User: The target is a PaaI family thioesterase from Litorivivens sp., and the binder is a nanobody. How does the starting design sit on it?
Target: MQPENLTALNHYIATLRQTLELSANLNADTETLNAAAQQLQQLNQQLQPHTEQKPLPQFNINYGDRLSSILPYSPISGALNPIAPPLDVMRGEEDSTRLTATLTLGRIYEGPPELVHGSVVAAIYDQIMAFSAVDQKVAGFTANLSVDYLAGTPLFAPLTFTSWVDSVNGKKVIVKAECHSSGTLLTRCTGLFIAFQPES
Starting nanobody: EVQLVESGGGLVQPGGSLRLSCAASGFSIGLYFMAWFRQAPGKEREFVAESLLFNRVKYGASVVGRFTMSRDDSKNTVYLQMNSLRAEDTAVYYCAAQNRFYSGGDYDYWGQGTLVTVSS

Predicted structure:
């Protein structure tokens, strides 16, 4: 895929993400809804011939260090996945082992009324905690993810997730994380990751 | 086919400067931790520098303040700027790459090395 096509694809996905957010909050009459559905059907018909060519391999273009670019189709972090929020992380200045992500989740992620679905919280933990292991050069597969739901996770409020590698013992990597909103601890997580062998 | 090719080595006087390059092919350096190592005659291989996530670079104690590692992902190349060179910096310099997602501590690929000789 050409570089200019990637820019257009990012724009298209961002636009589609806006449509998904609108759709979760629709309060429109039948005529409006039927017209919107027909426009989406027409768009689907326009796009379908291009999908039959199979998606192009991911570019040999460097996307930098951003999680959303490194795993562009991740359902949790991917910039090219319209159902992702997307998720990016920052490293703290004083604590080189902690990664932080701040995001606000809308109604497409609702579980209980006005709260983020618990499985969405767990999915965010899995993604950021795995990346903490990558950052510390002990990447591995998730073997266990244990989430404590201490309070409800609100929709439409800034959430701060913080993740760090707690211990490494052989191939066993323990990662811990917390989620706060406005200084209040909402959930916490402990993950066990099994680090990869350097050689197969 | 994956290759790492170092260049820029040579003979230089003490106090001088030299810039090494490592061009990668067959993979994107954006998916790897890129590093420099060196090996002097009769010595074990020594860590020199590594490009980490979040634009950080880790340096070996013997070179910190004198060497600067950089990367140009658009050219798929990393560099080592070596300043205030000393006789002790004489070594073969190797470029290495470790996959960020699949390795637990070992480097997957190594270059052939480039010789740096620091002498009067």
């Amino acid at each position: 895929m050409q570089p200019e096509n990637l820019t257009a694809l990012n724009h298209y996905i961002a636009t589609l993400r806006q449509t998904l957010e609108l759709s979760a909050n629709l309060n429109a009459d039948t005529e409006t809804l039927n017209a919107a559905a027909q426009q989406l059907q027409q768009l689907n018909q326009q796009l379908q011939p291009h999908t039959e060519q199979k998606p192009l391999p991911q570019f040999n273009i460097n996307y930098g260090d951003r999680l959303s670019s490194i795993l562009p189709y991740s359902p949790i972090s991917g910039a090219l996945n319209p159902i992702a929020p997307p998720l990016d992380v920052m490293r703290g200045e004083e604590d080189s082992t902690r990664l932080t992500a701040t995001l606000t989740l809308g109604r497409i992620y609702e579980g209980p009324p006005e709260l983020v679905h618990g499985s969405v919280v767990a999915a965010i933990y899995d993604q950021i905690m795995a990346f903490s292991a990558v950052d510390q050069k002990v990447a591995g597969f998730t073997a266990n993810l244990s989430v404590d739901y201490l309070a409800g996770t609100p929709l439409f409020a800034p959430l701060t997730f913080t993740s760090w590698v707690d211990s490494v013992n052989g191939k066993k990597v323990i990662v811990k994380a917390e989620c706060h909103s406005s200084g209040t601890l909402l959930t916490r997580c402990t993950g066990l990751f099994i680090a990869f062998q350097p050689e197969s | 086919e994956v290759q790492l090719v170092e260049s820029g080595g040579g003979l230089v006087q003490p106090g001088g400067s030299l810039r090494l390059s490592c061009a990668a092919s067959g993979f994107s350096i954006g998916l790897y931790f890129m590093a420099w190592f060196r090996q002097a005659p009769g010595k074990e291989r020594e860590f020199v520098a590594e490009s980490l996530l979040f634009n950080r670079v880790k340096y070996g104690a013997s070179v910190v303040g004198r060497f600067t590692m950089s990367r140009d992902d658009s050219k798929n190349t990393v560099y080592l700027q070596m300043n205030s060179l000393r006789a002790e910096d004489t070594a073969v310099y190797y470029c290495a790459a470790q996959n960020r997602f699949y390795s637990g501590g070992d480097y997957d690929y190594w270059g052939q090395g480039t010789l740096v000789t620091v002498s009067s």

Expert: The structures and binding effects here are all predictions and may be mistaken. Numbering is sequential along each chain, not by an antibody scheme.

The nanobody's Phe33, Glu50, Gln98 and Tyr107 gather around target Lys137. In CDR2, Leu53 lies against target Phe131, Val134 and Asp135, Phe54 rests on a patch of strand residues, and Arg56 forms a salt bridge with target Asp135. In CDR3, Phe101 covers target Ile70 and Val134. This design is our first reference, the one a mutant is compared with.

User: What does Ser28Phe + Leu31Gln + Arg100Leu do?

Expert: It ranks better and becomes the reference. In CDR1, Ser28 only grazes target Asn60, whereas Phe28 lies along the Asn60 to Asn62 loop. Gln31 trades a faint touch on Ile70 for packing on Phe59 and hydrogen bonds to the backbone of Asn60 and Ser69. In CDR3, Leu100 settles onto Ile70 and Val134, greasy residues that plausibly prefer it to arginine. The pose shifts too, adding backbone hydrogen bonds from binder residues 30, 32 and 52 to target Arg66. No single mutation can take the credit.

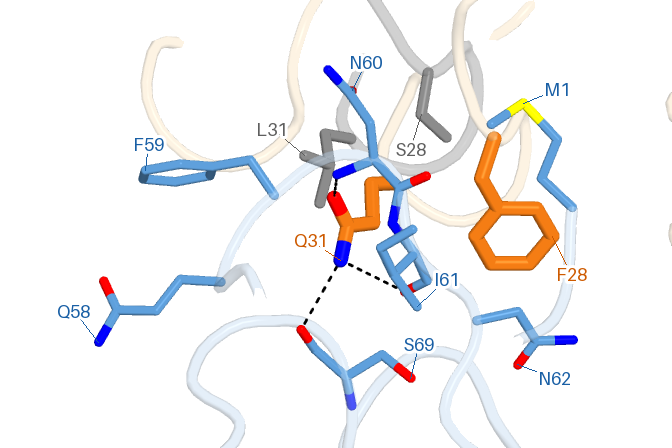
Leu31Gln and Ser28Phe beside target Phe59 to Asn62 and Ser69, with old side chains gray, new ones orange and target residues blue. Each close-up shows one of several predicted models, with close polar atoms joined by dashes; some don't hold up in repeat predictions, and the text doesn't count them.

User: And Phe33Val?

Expert: This mutant ranks far worse. Phe33, in CDR1, lies against target Val134 and Lys137, and with valine no reliable complex is predicted. The short side chain probably cannot fill the ring's place.

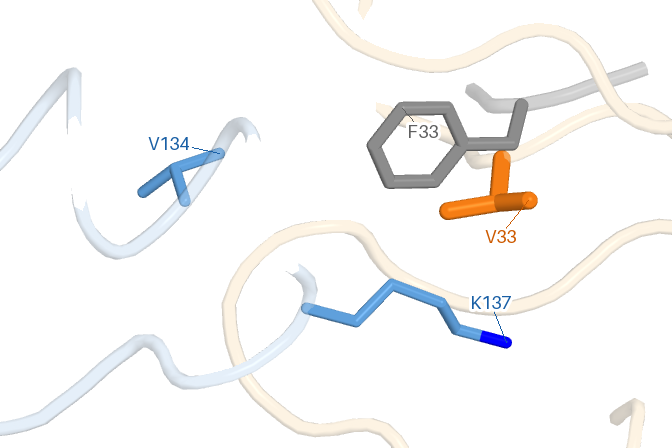
Phe33Val with target Val134 and Lys137.

User: How does Phe54Gly fare?

Expert: It is expected to reduce affinity sharply. The Phe54 ring nestles among target Leu67, Val89, Met90, Arg91, Leu99 and Asp135. Glycine offers this largely hydrophobic patch nothing, which likely explains why the binder finds no convincing placement.

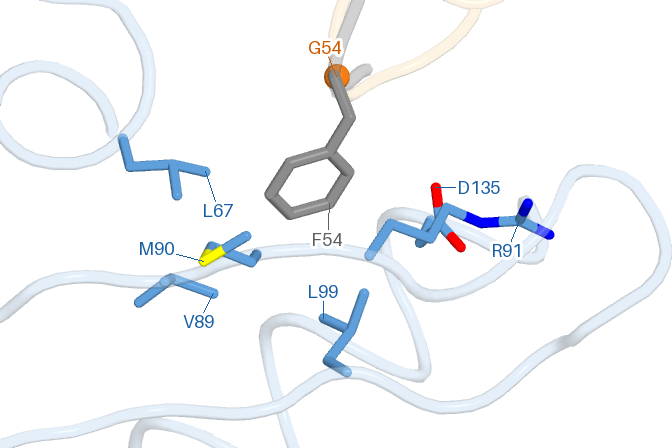
Phe54Gly, laid onto the earlier pose, with target Leu67, Val89, Met90, Arg91 and Leu99.

User: What about Leu52Phe + Arg56Leu + Leu100Tyr?

Expert: The combination is far inferior by the score, and its pose is uncertain. In the reference, Leu52 has a backbone hydrogen bond with target Arg66, Arg56 pairs with Asp135, and Leu100 covers Ile70 and Val134. Losing the salt bridge or crowding in larger rings could each hurt, but the effects cannot be separated.

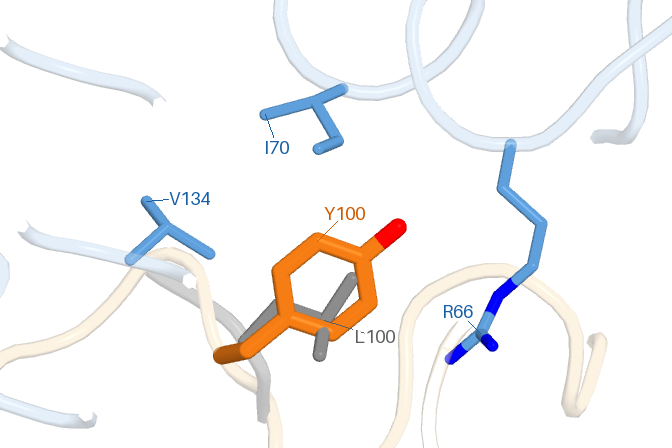
Leu100Tyr, laid onto the earlier pose, with target Arg66, Ile70 and Val134.

User: What happens with Ser103Gly?

Expert: It ranks better, so it is the new reference. Ser103, in CDR3, touches target Lys137 and hydrogen-bonds to the backbone of Lys137 and Ala139. Glycine makes no lasting contact, and binder Gln31 also loses its bond to Asn60. The contacts do not explain the gain, though glycine might let the loop bend more comfortably.

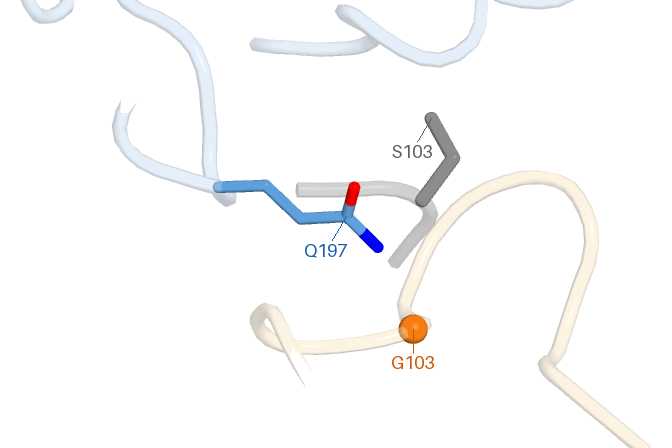
Ser103Gly near target Gln197, with the old binder laid onto the new pose.

User: How about Phe28Met + Tyr102Trp + Gly103Tyr?

Expert: That mutant ranks worse. Position 28 moves from target Ile61 and Asn62 to Asn60. Position 102 keeps Phe196 but swaps Phe59 for Phe141, and Tyr103 reaches Lys137 and Gln197. New hydrogen bonds also appear elsewhere, so added contacts evidently do not guarantee a gain. Which mutation is responsible remains open.

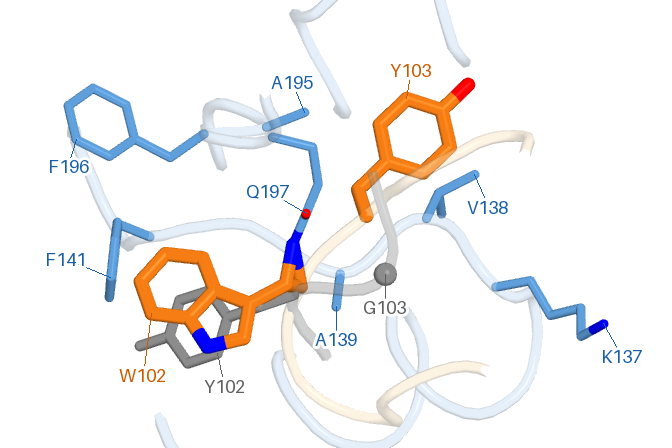
Gly103Tyr and Tyr102Trp near target Lys137, Phe141, Phe196 and Gln197, with the old binder laid onto the new pose.

User: And Gln31Pro + Tyr32His + Gly104Ser?

Expert: These are expected to reduce affinity. Gln31's light contacts with target Asn60, Ile61, Ser69 and Ile70 shrink to Ile70 alone, and His32 lacks Tyr32's backbone hydrogen bond with Arg66. Ser104, like the glycine, only skims the Gln197 region. The pose shifts, perhaps because CDR1 is disturbed, though no mutation is isolated.

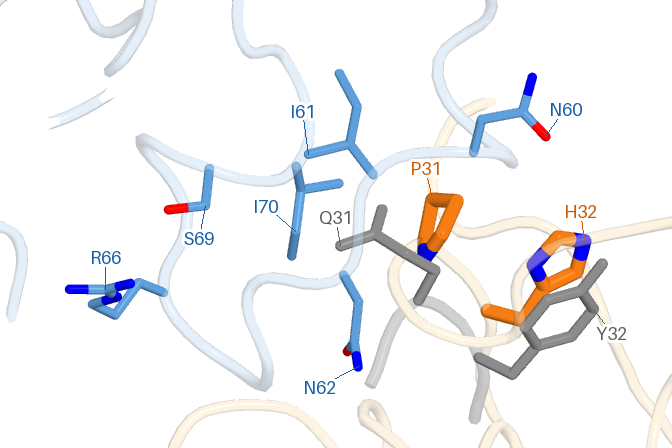
Gln31Pro and Tyr32His near target Asn60, Ile61, Arg66, Ser69 and Ile70.

User: What does Tyr32Val do by itself?

Expert: It is inferior by the score. The backbone hydrogen bond with target Arg66 survives, so the contacts do not account for the drop. The tyrosine ring may help support the binder's own loops.

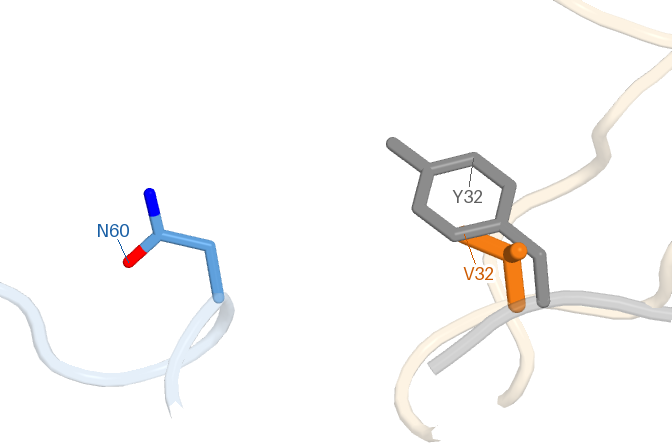
Tyr32Val near target Asn60.

User: What is the outcome for Arg56Lys?

Expert: A large reduction in affinity is expected. Arg56 lies against target Arg91 despite their like charges. Lysine stays against Arg91 and gains a salt bridge with Glu94, so the loss has no obvious cause in the contacts. Arginine's flat guanidinium group, which can stack on another arginine, may matter more than charge alone.

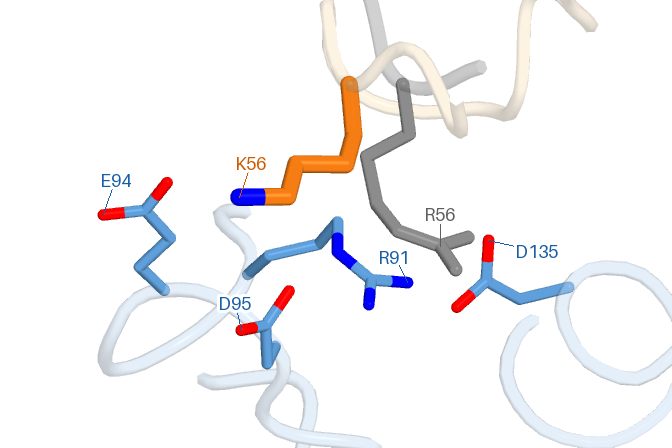
Arg56Lys with target Arg91, Glu94, Asp95 and Asp135.

User: What about Phe33Val on the present reference?

Expert: Again it ranks far worse. The ring's packing on target Val134 and Lys137 gives way to an unreliable pose, so having Gly103 does not make up for it.

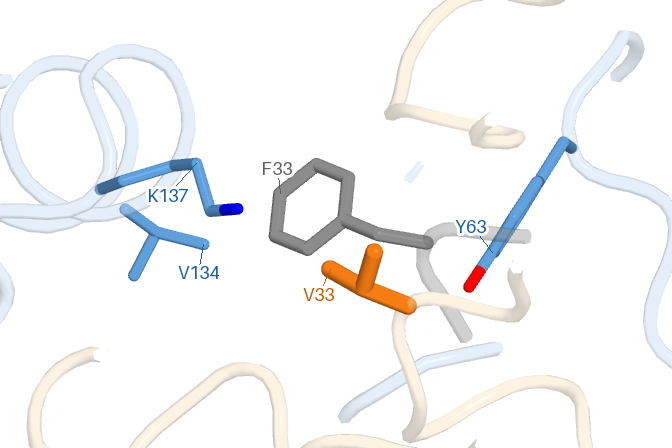
Phe33Val with target Tyr63, Val134 and Lys137.

User: How does Tyr107Thr do?

Expert: It ranks worse. Tyr107, in CDR3, only brushes target Lys137, and threonine has no stable contact. Binder Gln98 also loses its hydrogen bond to that lysine, suggesting that the tyrosine helps position its neighbours.

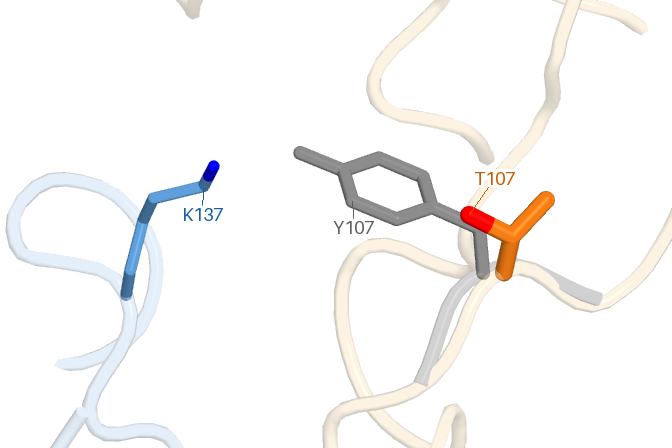
Tyr107Thr with target Lys137.

User: And Tyr32Asp?

Expert: This one is far inferior by the score. The backbone bond with target Arg66 remains, but the pose shifts and binder Leu53 comes off Val134. As with valine, losing the ring may loosen the loops, and a charge here could add to the cost.

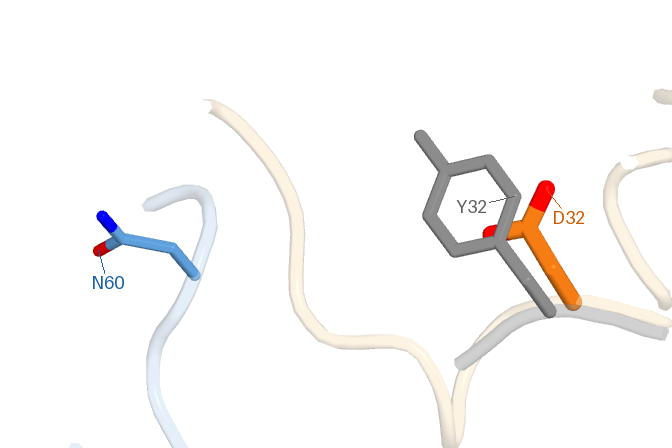
Tyr32Asp near target Asn60.

User: What does Gln31Leu give?

Expert: It ranks about the same, and the reference keeps Gln31. Leucine, the starting residue, packs against target Phe59, Asn60, Ser69 and Ile70, where glutamine makes only light contacts. This mixed polar and greasy surface seems to accept either.

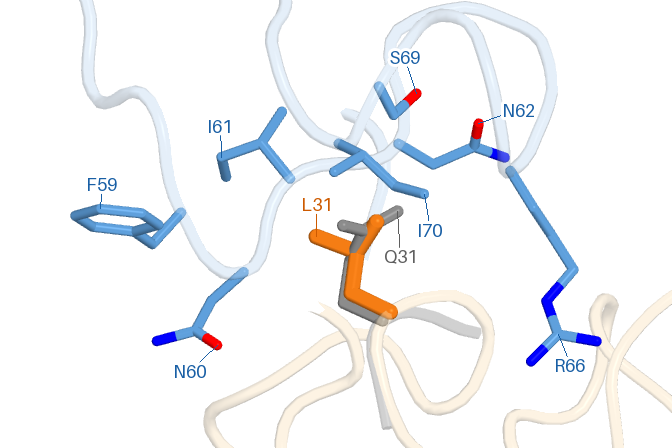
Gln31Leu with target Phe59, Asn60, Ser69 and Ile70.

User: How about Ile29Leu + Phe33Leu + Tyr102Phe?

Expert: The mutant ranks far worse, with no dependable pose. In the reference, Ile29 grazes target Arg66, Phe33 meets Val134 and Lys137, and Tyr102 lies on Phe59 and Phe196. Given the valine results, Phe33Leu is a suspect, but the other mutations may contribute.

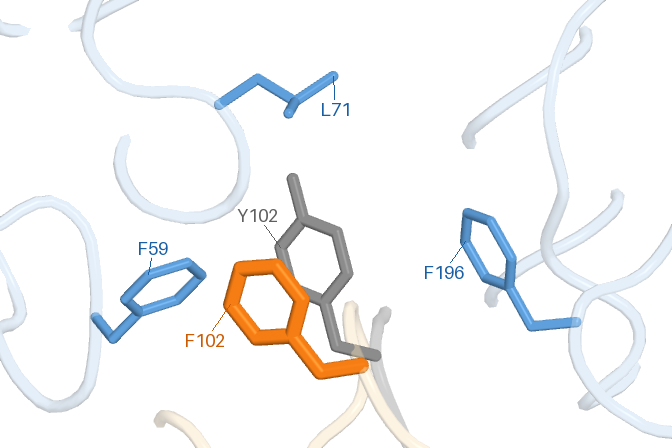
Tyr102Phe, laid onto the earlier pose, with target Phe59, Leu71 and Phe196.

User: What happens with Gly30Ile?

Expert: It is expected to enhance affinity and becomes the reference. Position 30 keeps its backbone hydrogen bond with target Arg66 and now packs against Asn60, Asn62 and Arg66. Binder Gln31 gains a bond to the Phe59 backbone and contact with Ile70, while Leu53 meets Arg66. Isoleucine probably fills space that glycine leaves empty, since even polar residues offer carbon surfaces to pack on.

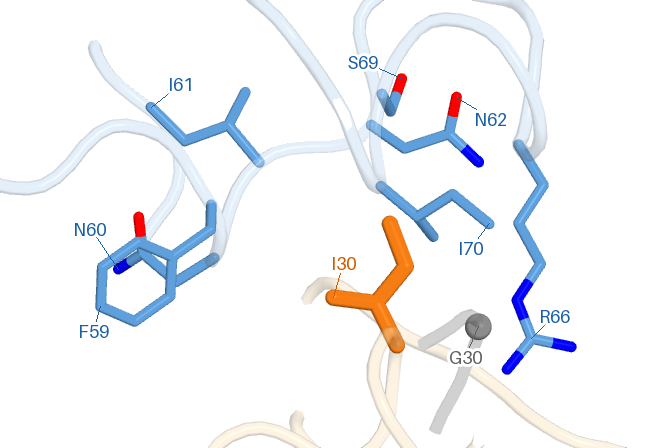
Gly30Ile with target Asn60, Asn62, Arg66 and their neighbours.

User: And Asp106Glu?

Expert: It is essentially level by the score, so Asp106 stays. Neither acid holds a lasting contact with the target from this CDR3 position, which fits the lack of effect.

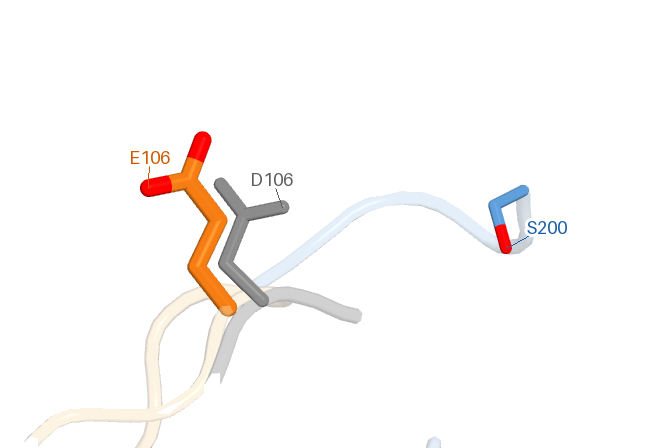
Asp106Glu near target Ser200.

User: What about Phe54Pro?

Expert: It ranks far worse, and no trustworthy pose emerges. Like glycine, proline probably cannot fill the patch around target Leu67, Val89, Met90 and Leu99. It may also distort CDR2.

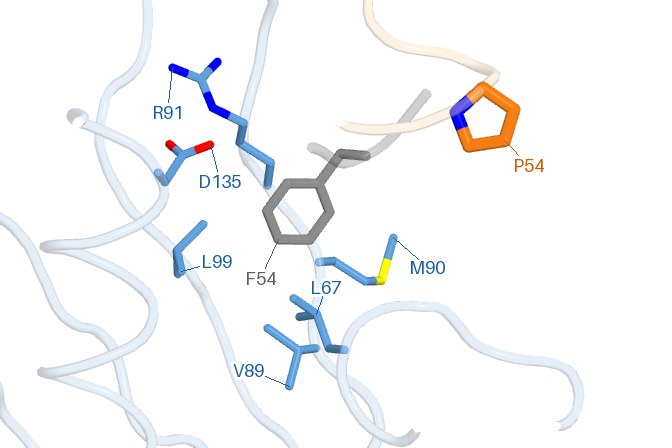
Phe54Pro, laid onto the earlier pose, with target Leu67, Val89, Met90, Arg91 and Leu99.

User: How does Phe33Met fare?

Expert: It is expected to reduce affinity greatly. Methionine keeps Phe33's contact with target Lys137 and also reaches Val134, but binder Gln98 loses its hydrogen bond to Lys137. Together with valine, this suggests that hydrophobicity is not enough, and that the flat ring helps organize the site around the lysine.

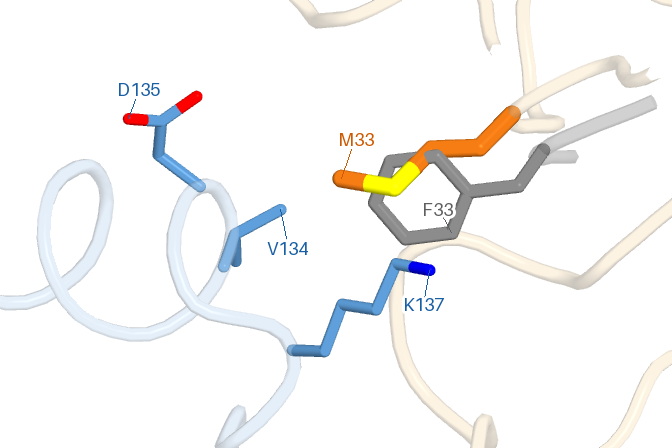
Phe33Met with target Val134, Asp135 and Lys137.

User: Which design is best overall?

Expert: The reference carrying Ser28Phe + Gly30Ile + Leu31Gln + Arg100Leu + Ser103Gly. It ranks far better than the start, and its predicted interface is moderately confident.
Final nanobody: EVQLVESGGGLVQPGGSLRLSCAASGFFIIQYFMAWFRQAPGKEREFVAESLLFNRVKYGASVVGRFTMSRDDSKNTVYLQMNSLRAEDTAVYYCAAQNLFYGGGDYDYWGQGTLVTVSS

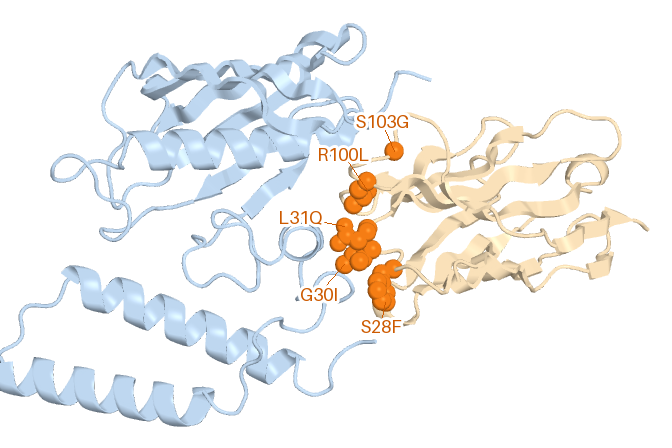
The final complex, with the target pale blue, the binder pale orange and side chains that differ from the start as orange spheres.

User: What does this target want from a binder?

Expert: The predictions favor Phe54 on the hydrophobic patch of target Leu67, Val89, Met90 and Leu99, with Arg56 beside target Arg91 and Asp135. Around target Lys137, they favor Phe33 for packing, Glu50 for a salt bridge and Gln98 for a hydrogen bond, apparently supported by Tyr107. Hydrophobic Leu53, Leu100 and Phe101 cover the helical surface at target Ile70 and Val134, and Tyr102 meets Phe196, though none of these is tested alone.

Along target Phe59 to Arg66, the predictions favor isoleucine at binder position 30, tyrosine at 32 and backbone hydrogen bonds with Arg66. Phe28 fits here too, but arrives only as part of a group. Position 31 accepts glutamine or leucine, 106 accepts either acid, and 103 does better as glycine than serine.

They argue against replacing the rings at 32, 33, 54 and 107 with smaller or more flexible side chains, and against lysine at 56. Extra contacts are no guide on their own, since several mutants gain them and still rank worse.